Engineer: The target is hydroxyisourate hydrolase from Actinocorallia.

Target sequence: MSLTLRVVDSVRGRPAAELPVRLDRYDGNTWQAVDEGVTGGAGELAFAVAEAGLYRARAAIGQYFTTKFPEIQIIFEFTPGDRVELQVTPAGYSACLVTP

Starting minibinder: SKYSYSVEFEEDGDWVNVRISVKSGSRFMIVLARMPLKDDGVTYTIIVWFPLSKDDDDDYEYVVIIVTVDPDGNYSYTVRKIPKN

Co-folded model of the target and the binder:
Amino acid sequence: MSLTLRVVDSVRGRPAAELPVRLDRYDGNTWQAVDEGVTGGAGELAFAVAEAGLYRARAAIGQYFTTKFPEIQIIFEFTPGDRVELQVTPAGYSACLVTP
Amino acid sequence: SKYSYSVEFEEDGDWVNVRISVKSGSRFMIVLARMPLKDDGVTYTIIVWFPLSKDDDDDYEYVVIIVTVDPDGNYSYTVRKIPKN
């Protein structure tokens, strides 16, 4: 199954390509690194995940924009079909959990 | 309304740590951010859109939480619900 993110650069009105994201999963005790990647040309990133559960996506906005806003952490209970949509600027972001 | 939310602020020098939590049905979302205080005339904003379960609210499809830190270092939040079309 896939856990997907889509990121839009709201300053330029286009997909935010090459934005780094790290994905962790809570195993009941600690956060375990699961995967990492960068968004593609359409601003999308899909992680192959084995199961539903509690995930944390860490989006490194400070590596995409010159900003003091270094990282966003989004923690959510992932159910198959859910995705995360982000809109980002150097001064903020909008995060939406999207369900089927 | 059967959904719940919280917004917590913790100042740390020139920064504020913000924790936005929202839950409806079996789903929840937590957004964590470290936002600058008093930075170059900039207003910093985080917006969270979270889907409301049909069991928790039949008339609204999202709750939206908007957090701001203004250039003077004042921070606040607002909450609104988005009706179904």

All structures and changes in binding here are computed predictions, not laboratory measurements.

The first mutant of the binder combines p.Arg27Lys and p.Ile47Thr. How does it compare with the start?

Analyst: It is expected to be a stronger binder and becomes the running best. In the binder's third strand, Lys27 keeps the salt bridge to target Asp82 and trades a contact with target Thr99 for hydrogen bonds to target Thr79 and the backbone of target Glu77. In the fourth strand, Thr47 keeps isoleucine's backbone bonds to target Tyr93 and Ala95. The new hydrogen bonds may explain the gain, but neither swap is tested alone.

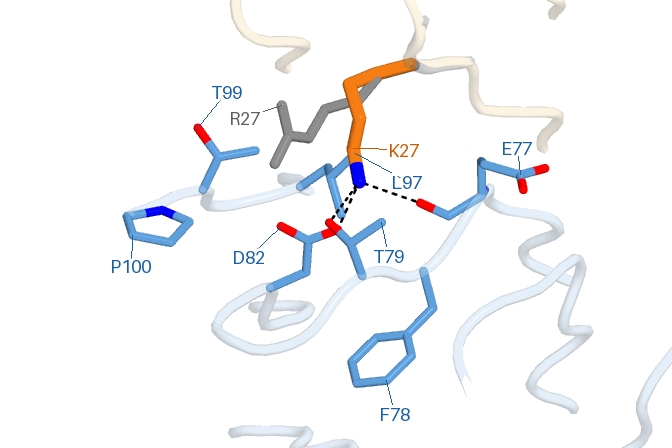
The p.Arg27Lys swap, with the old side chain gray, the new one orange, and target residues including Glu77, Thr79 and Asp82 blue. In every panel, a dashed line is a polar contact in that particular model; the description keeps to bonds found in a majority of the models.

Engineer: What about p.Ile30Phe with p.Tyr62Arg?

Analyst: Computed binding goes down sharply. Binder Phe30 rests against target Ile75 but lacks the backbone hydrogen bond that isoleucine makes there. Binder Tyr62 lies against target Cys96, whereas arginine finds no lasting partner, and binder Lys27 loses its bond to target Glu77. Either swap could be responsible.

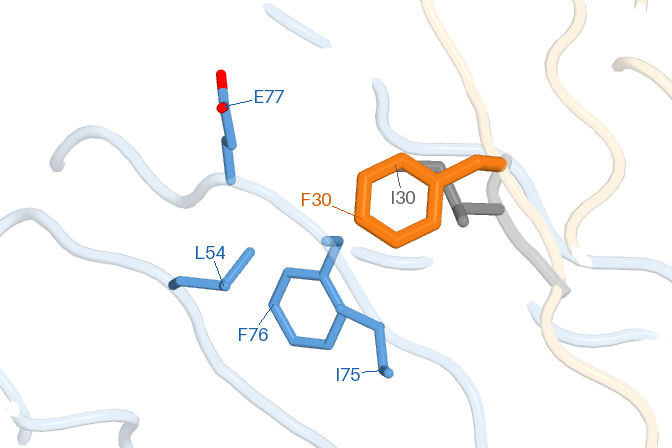
The p.Ile30Phe swap near target Leu54, Ile75 and Glu77, with the old binder laid onto the new pose.

Engineer: And p.Ser26Lys, in a binder loop?

Analyst: The predicted effect is neutral, so serine stays. Both side chains only graze target Glu77. A nearby positive charge might seem attractive, but no salt bridge forms.

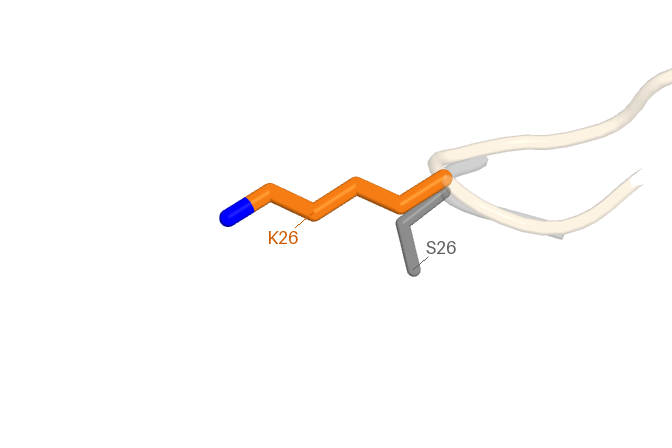
The p.Ser26Lys swap, with no target residue close enough to be drawn.

Engineer: What does p.Tyr62Arg do alone?

Analyst: It gives a far poorer predicted binder. Tyr62, in the binder's fifth strand, leans on target Cys96, while the arginine mutant cannot be placed reliably on the target. An aromatic ring probably suits that nonpolar contact better than a flexible, charged chain. This swap is damaging enough alone that the effect of p.Ile30Phe remains unknown.

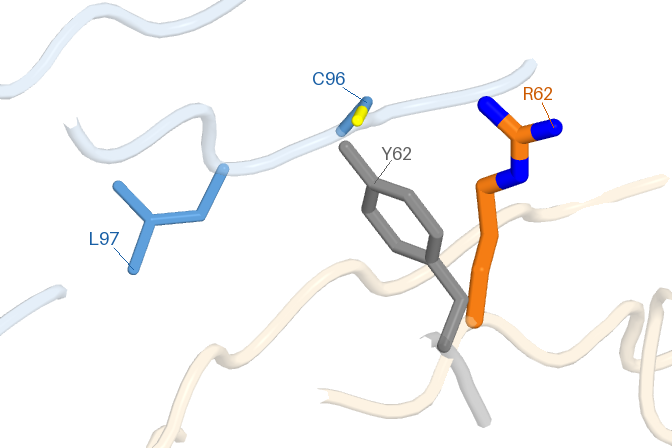
The p.Tyr62Arg swap laid onto the earlier design's pose, beside target Cys96 and Leu97.

Engineer: How does p.Phe28Leu fare?

Analyst: Computed binding goes up, and this swap joins the first two in the running best. Leu28, in the binder's third strand, keeps the backbone hydrogen bond to target Glu77 but gives up the ring's contacts with target Leu54 and Glu77. Elsewhere, binder Met29 exchanges target Ile74 for Cys96, and binder Pro51 reaches target Thr99, while binder Lys27 and Phe50 let go of target Glu77 and Leu97, respectively. A smaller side chain may let the interface settle differently, though these mixed changes offer no clear explanation.

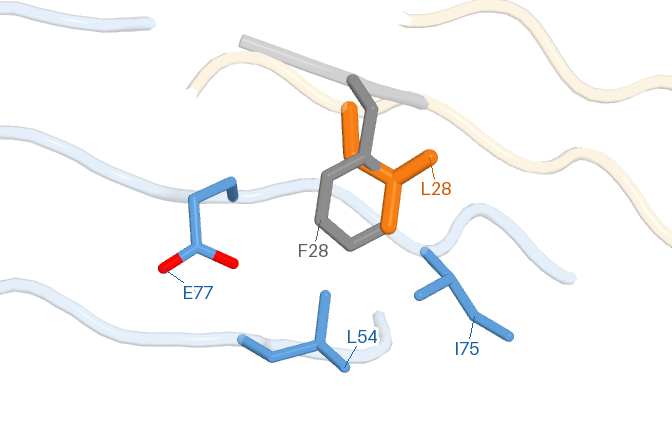
The p.Phe28Leu swap with target Leu54, Ile75 and Glu77.

Engineer: What happens with p.Met29Ile and p.Leu32Phe, in the same strand?

Analyst: The predicted effect is strongly negative. Binder Met29 reaches target Ala95, Cys96 and Leu97, but the shorter, branched isoleucine meets only target Ile74. Binder Phe32 keeps the backbone bond to target Gln73 without leucine's contact with target Ile75. Binder Lys27 also loses target Thr79 and Asp82, and binder Pro51 loses target Thr99. Methionine's reach may matter, but the two swaps cannot be separated here.

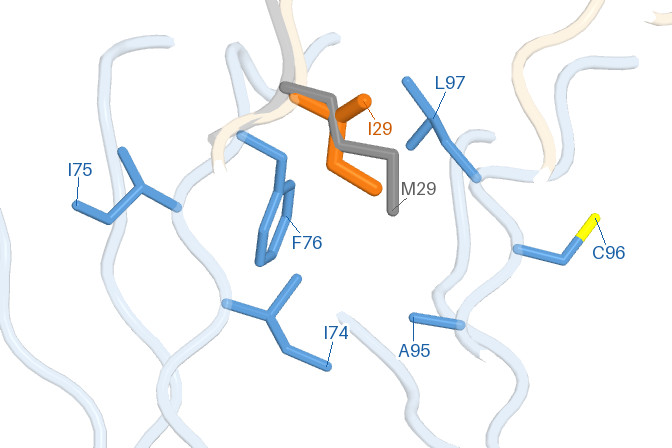
The p.Met29Ile swap among target Ile74, Ala95, Cys96 and Leu97.

Engineer: And p.Leu28Ile together with p.Met29Phe?

Analyst: That mutant is expected to be a much weaker binder. Binder Ile28 keeps the backbone bond to target Glu77 and also rests against it. Binder Phe29 retains methionine's partners and adds target Ile74 and Phe76. Despite some other gains, binder Val31, Leu32 and Pro51 lose target Ile74, Ile75 and Thr99, respectively. The rigid ring may make room for itself at its neighbours' expense, although the other swap could contribute.

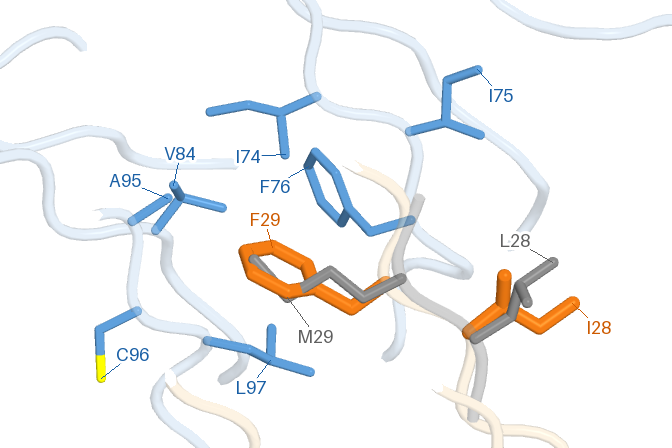
The p.Met29Phe and p.Leu28Ile swaps with target Ile74, Phe76, Ala95, Cys96 and Leu97.

Engineer: What about p.Met29Thr by itself?

Analyst: Computed binding falls steeply. Threonine only brushes the target, losing methionine's close fit against target Ala95, Cys96 and Leu97. Binder Trp49 loses its backbone bond to target Leu97, and binder Pro51 and Tyr62 come away from target Thr99 and Cys96. This single swap suggests that a long, nonpolar side chain here supports the surrounding interface too.

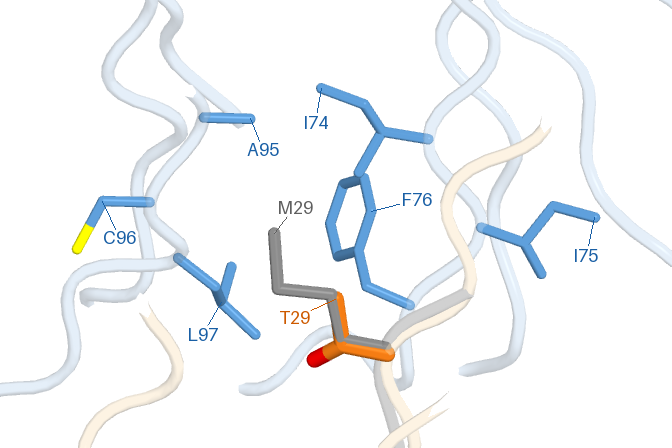
The p.Met29Thr swap with target Ile74 to Phe76 and Ala95 to Leu97.

Engineer: How does p.Pro51Asn compare with the running best?

Analyst: It is a poorer predicted binder. Pro51, in the binder's fourth strand, sits against target Leu97 and Thr99, which asparagine hardly reaches. The backbone bond from binder Trp49 to target Leu97 disappears, as do binder Lys27's links to target Thr79 and Asp82. Proline's rigid, nonpolar ring plausibly keeps this end of the interface aligned.

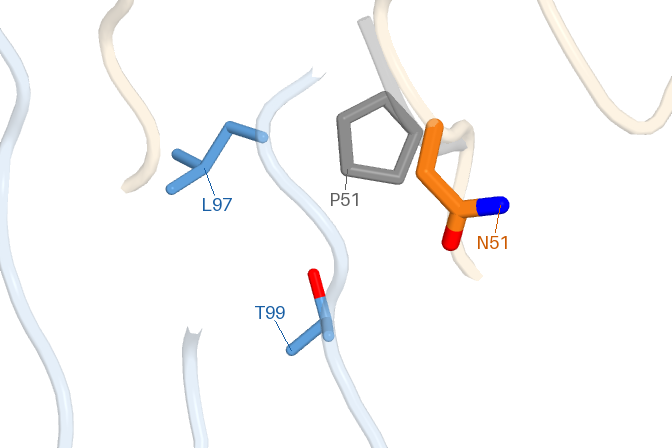
The p.Pro51Asn swap beside target Leu97 and Thr99.

Engineer: What comes of p.Ile30Tyr plus p.Asp39Glu?

Analyst: The predicted effect is large and negative. In the running best, binder Ile30 meets target Ile75 through both backbone and side chain, and binder Asp39, in a loop, forms a salt bridge with target Lys68. The mutant has no dependable modelled placement, so contacts cannot tell us whether the bulkier ring, the longer acid or both are responsible.

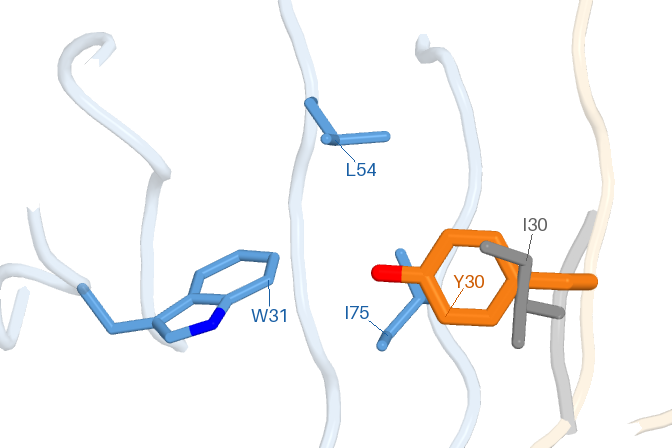
The p.Ile30Tyr swap laid onto the earlier design's pose, near target Trp31, Leu54 and Ile75.

Engineer: And p.Leu32Asp with p.Trp49Phe?

Analyst: Computed binding is essentially unchanged, and neither swap is kept. Binder Asp32 loses the contact with target Ile75 but retains the backbone bond to target Gln73. Binder Phe49 lacks tryptophan's hydrogen bond to target Ser94, yet still touches target Cys96 and bonds to the backbone of target Ala95 and Leu97. Backbone pairing may matter more here than the lost side-chain contacts, unless the swaps offset each other.

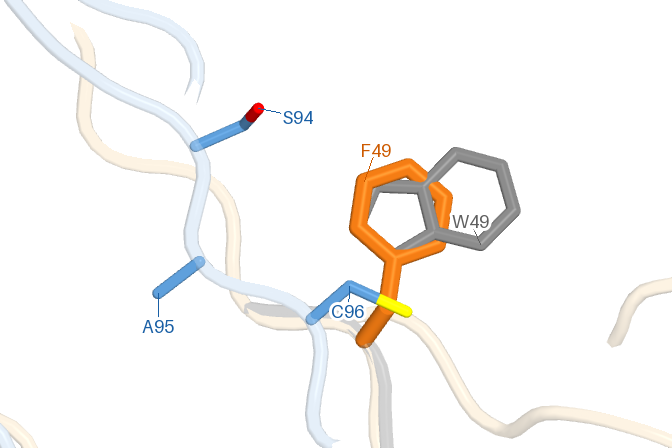
The p.Trp49Phe swap with target Ser94, Ala95 and Cys96.

Engineer: What does p.Ala33Tyr do?

Analyst: A much weaker binder is expected. Ala33, in the binder's third strand, lightly touches target Phe69 and Tyr93. Tyrosine instead skims target Ser94, while binder Val31 loses target Ile74 and Tyr93, and binder Leu32 loses target Ile75. The ring probably does not fit and shifts the binder.

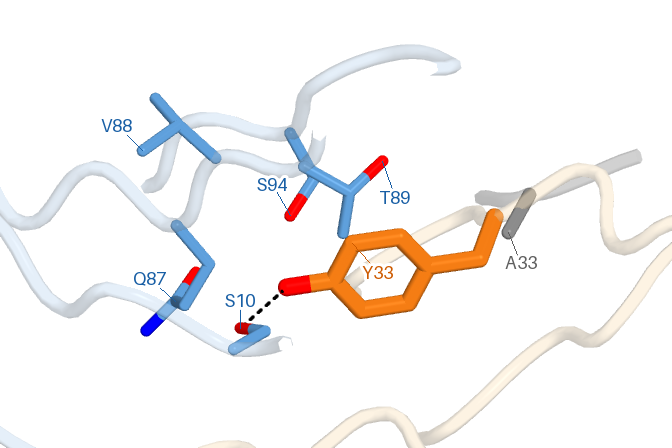
The p.Ala33Tyr swap near target Gln87, Thr89 and Ser94, with the old binder laid onto the new pose.

Engineer: And p.Ala33Arg at the same position?

Analyst: Computed binding again goes far down. No trustworthy arrangement of the complex emerges, so arginine's contacts are unknown. Two chemically different large residues fare similarly, which suggests that alanine's light contact does not mean there is spare room.

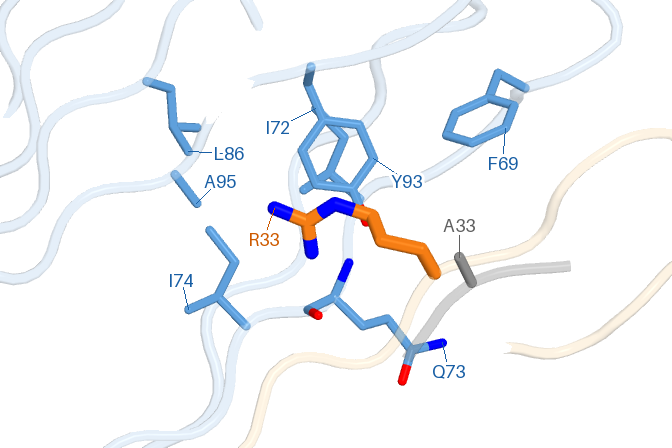
The p.Ala33Arg swap laid onto the earlier design's pose, among target Phe69, Ile74 and Tyr93.

Engineer: What if p.Met29Phe is paired with p.Leu32Tyr?

Analyst: The predicted effect is negative. Binder Phe29 again adds target Ile74 and Phe76. Binder Tyr32 keeps its backbone bond to target Gln73 and leans on that residue instead of target Ile75. Binder Phe50 gains target Leu97, but binder Pro51 loses target Thr99. That loss accompanies every mutant that replaces binder Met29, hinting that methionine helps position the neighbouring strand, though phenylalanine is never tested alone.

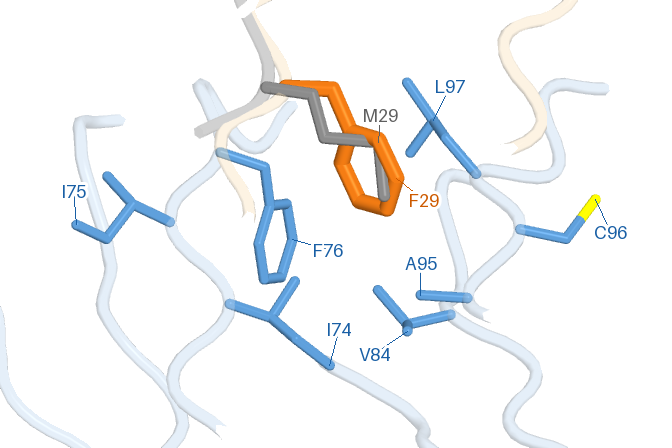
The p.Met29Phe swap among target Ile74, Phe76, Val84 and Leu97.

Engineer: How about p.Leu28Arg?

Analyst: Predicted binding stays about level, so leucine remains. Binder Arg28 keeps the backbone bond to target Glu77, adds a salt bridge to it and touches target Leu54. Nearby contacts rearrange: binder Met29 moves from target Cys96 to Ile74, which binder Val31 loses. The salt bridge brings no evident net benefit, perhaps because pairing charges costs them some contact with water.

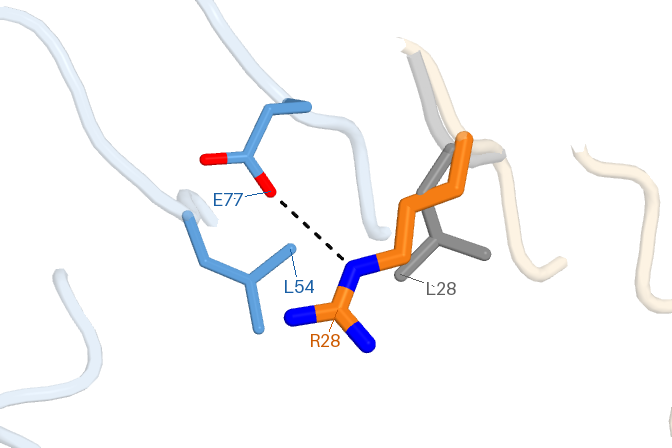
The p.Leu28Arg swap beside target Leu54 and Glu77.

Engineer: And p.Arg34Lys with p.Tyr44Ile?

Analyst: This mutant is a poorer predicted binder. Binder residue 34, in the third strand, has only glancing contact either way. In the fourth strand, Ile44 meets target Phe69 and Ala91 just as tyrosine does. Binder Leu32 shifts its side-chain contact from target Ile75 to Gln73. These small changes neither explain the drop nor single out a swap.

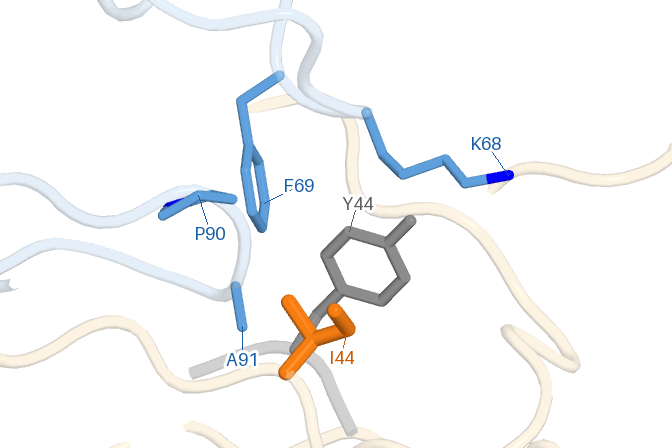
The p.Tyr44Ile swap with target Lys68, Phe69, Pro90 and Ala91.

Engineer: Which design is best overall?

Analyst: The one carrying p.Arg27Lys, p.Phe28Leu and p.Ile47Thr. It is expected to be a far stronger binder than the start, and its interface is modelled with confidence.

Final sequence: SKYSYSVEFEEDGDWVNVRISVKSGSKLMIVLARMPLKDDGVTYTITVWFPLSKDDDDDYEYVVIIVTVDPDGNYSYTVRKIPKN

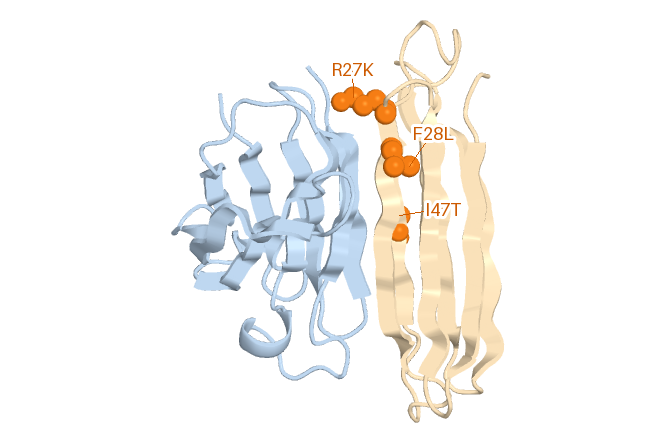
The whole final complex, with the target pale blue, the binder pale orange and the side chains that differ from the start as orange spheres.

Engineer: What does this target want from a binder?

Analyst: The predictions favor two binder strands pairing with the target's backbone: binder residues 28, 30 and 32 with target Glu77, Ile75 and Gln73, and binder residues 45, 47 and 49 along target Ala91 to Leu97.

Among binder side chains, single swaps support flexible, nonpolar methionine at 29, small alanine at 33, proline at 51 and aromatic tyrosine at 62. Met29, Pro51 and Tyr62 together cover the target's stretch from Ala95 to Thr99. At binder position 28, leucine is preferred to phenylalanine, and arginine does about as well as leucine. Binder Lys27, facing target Thr79 and Asp82, is favored jointly with binder Thr47. Binder positions 32 and 49 tolerate one paired change that preserves their backbone bonds.

The predictions argue against bulk at binder position 33, a short polar residue at 29, asparagine at 51 and arginine at 62. Aromatic rings at 29, 30 and 32 also look unfavorable, though they appear only in combined swaps. Added contacts are no guarantee of better predicted binding, especially when the surrounding fit is disturbed.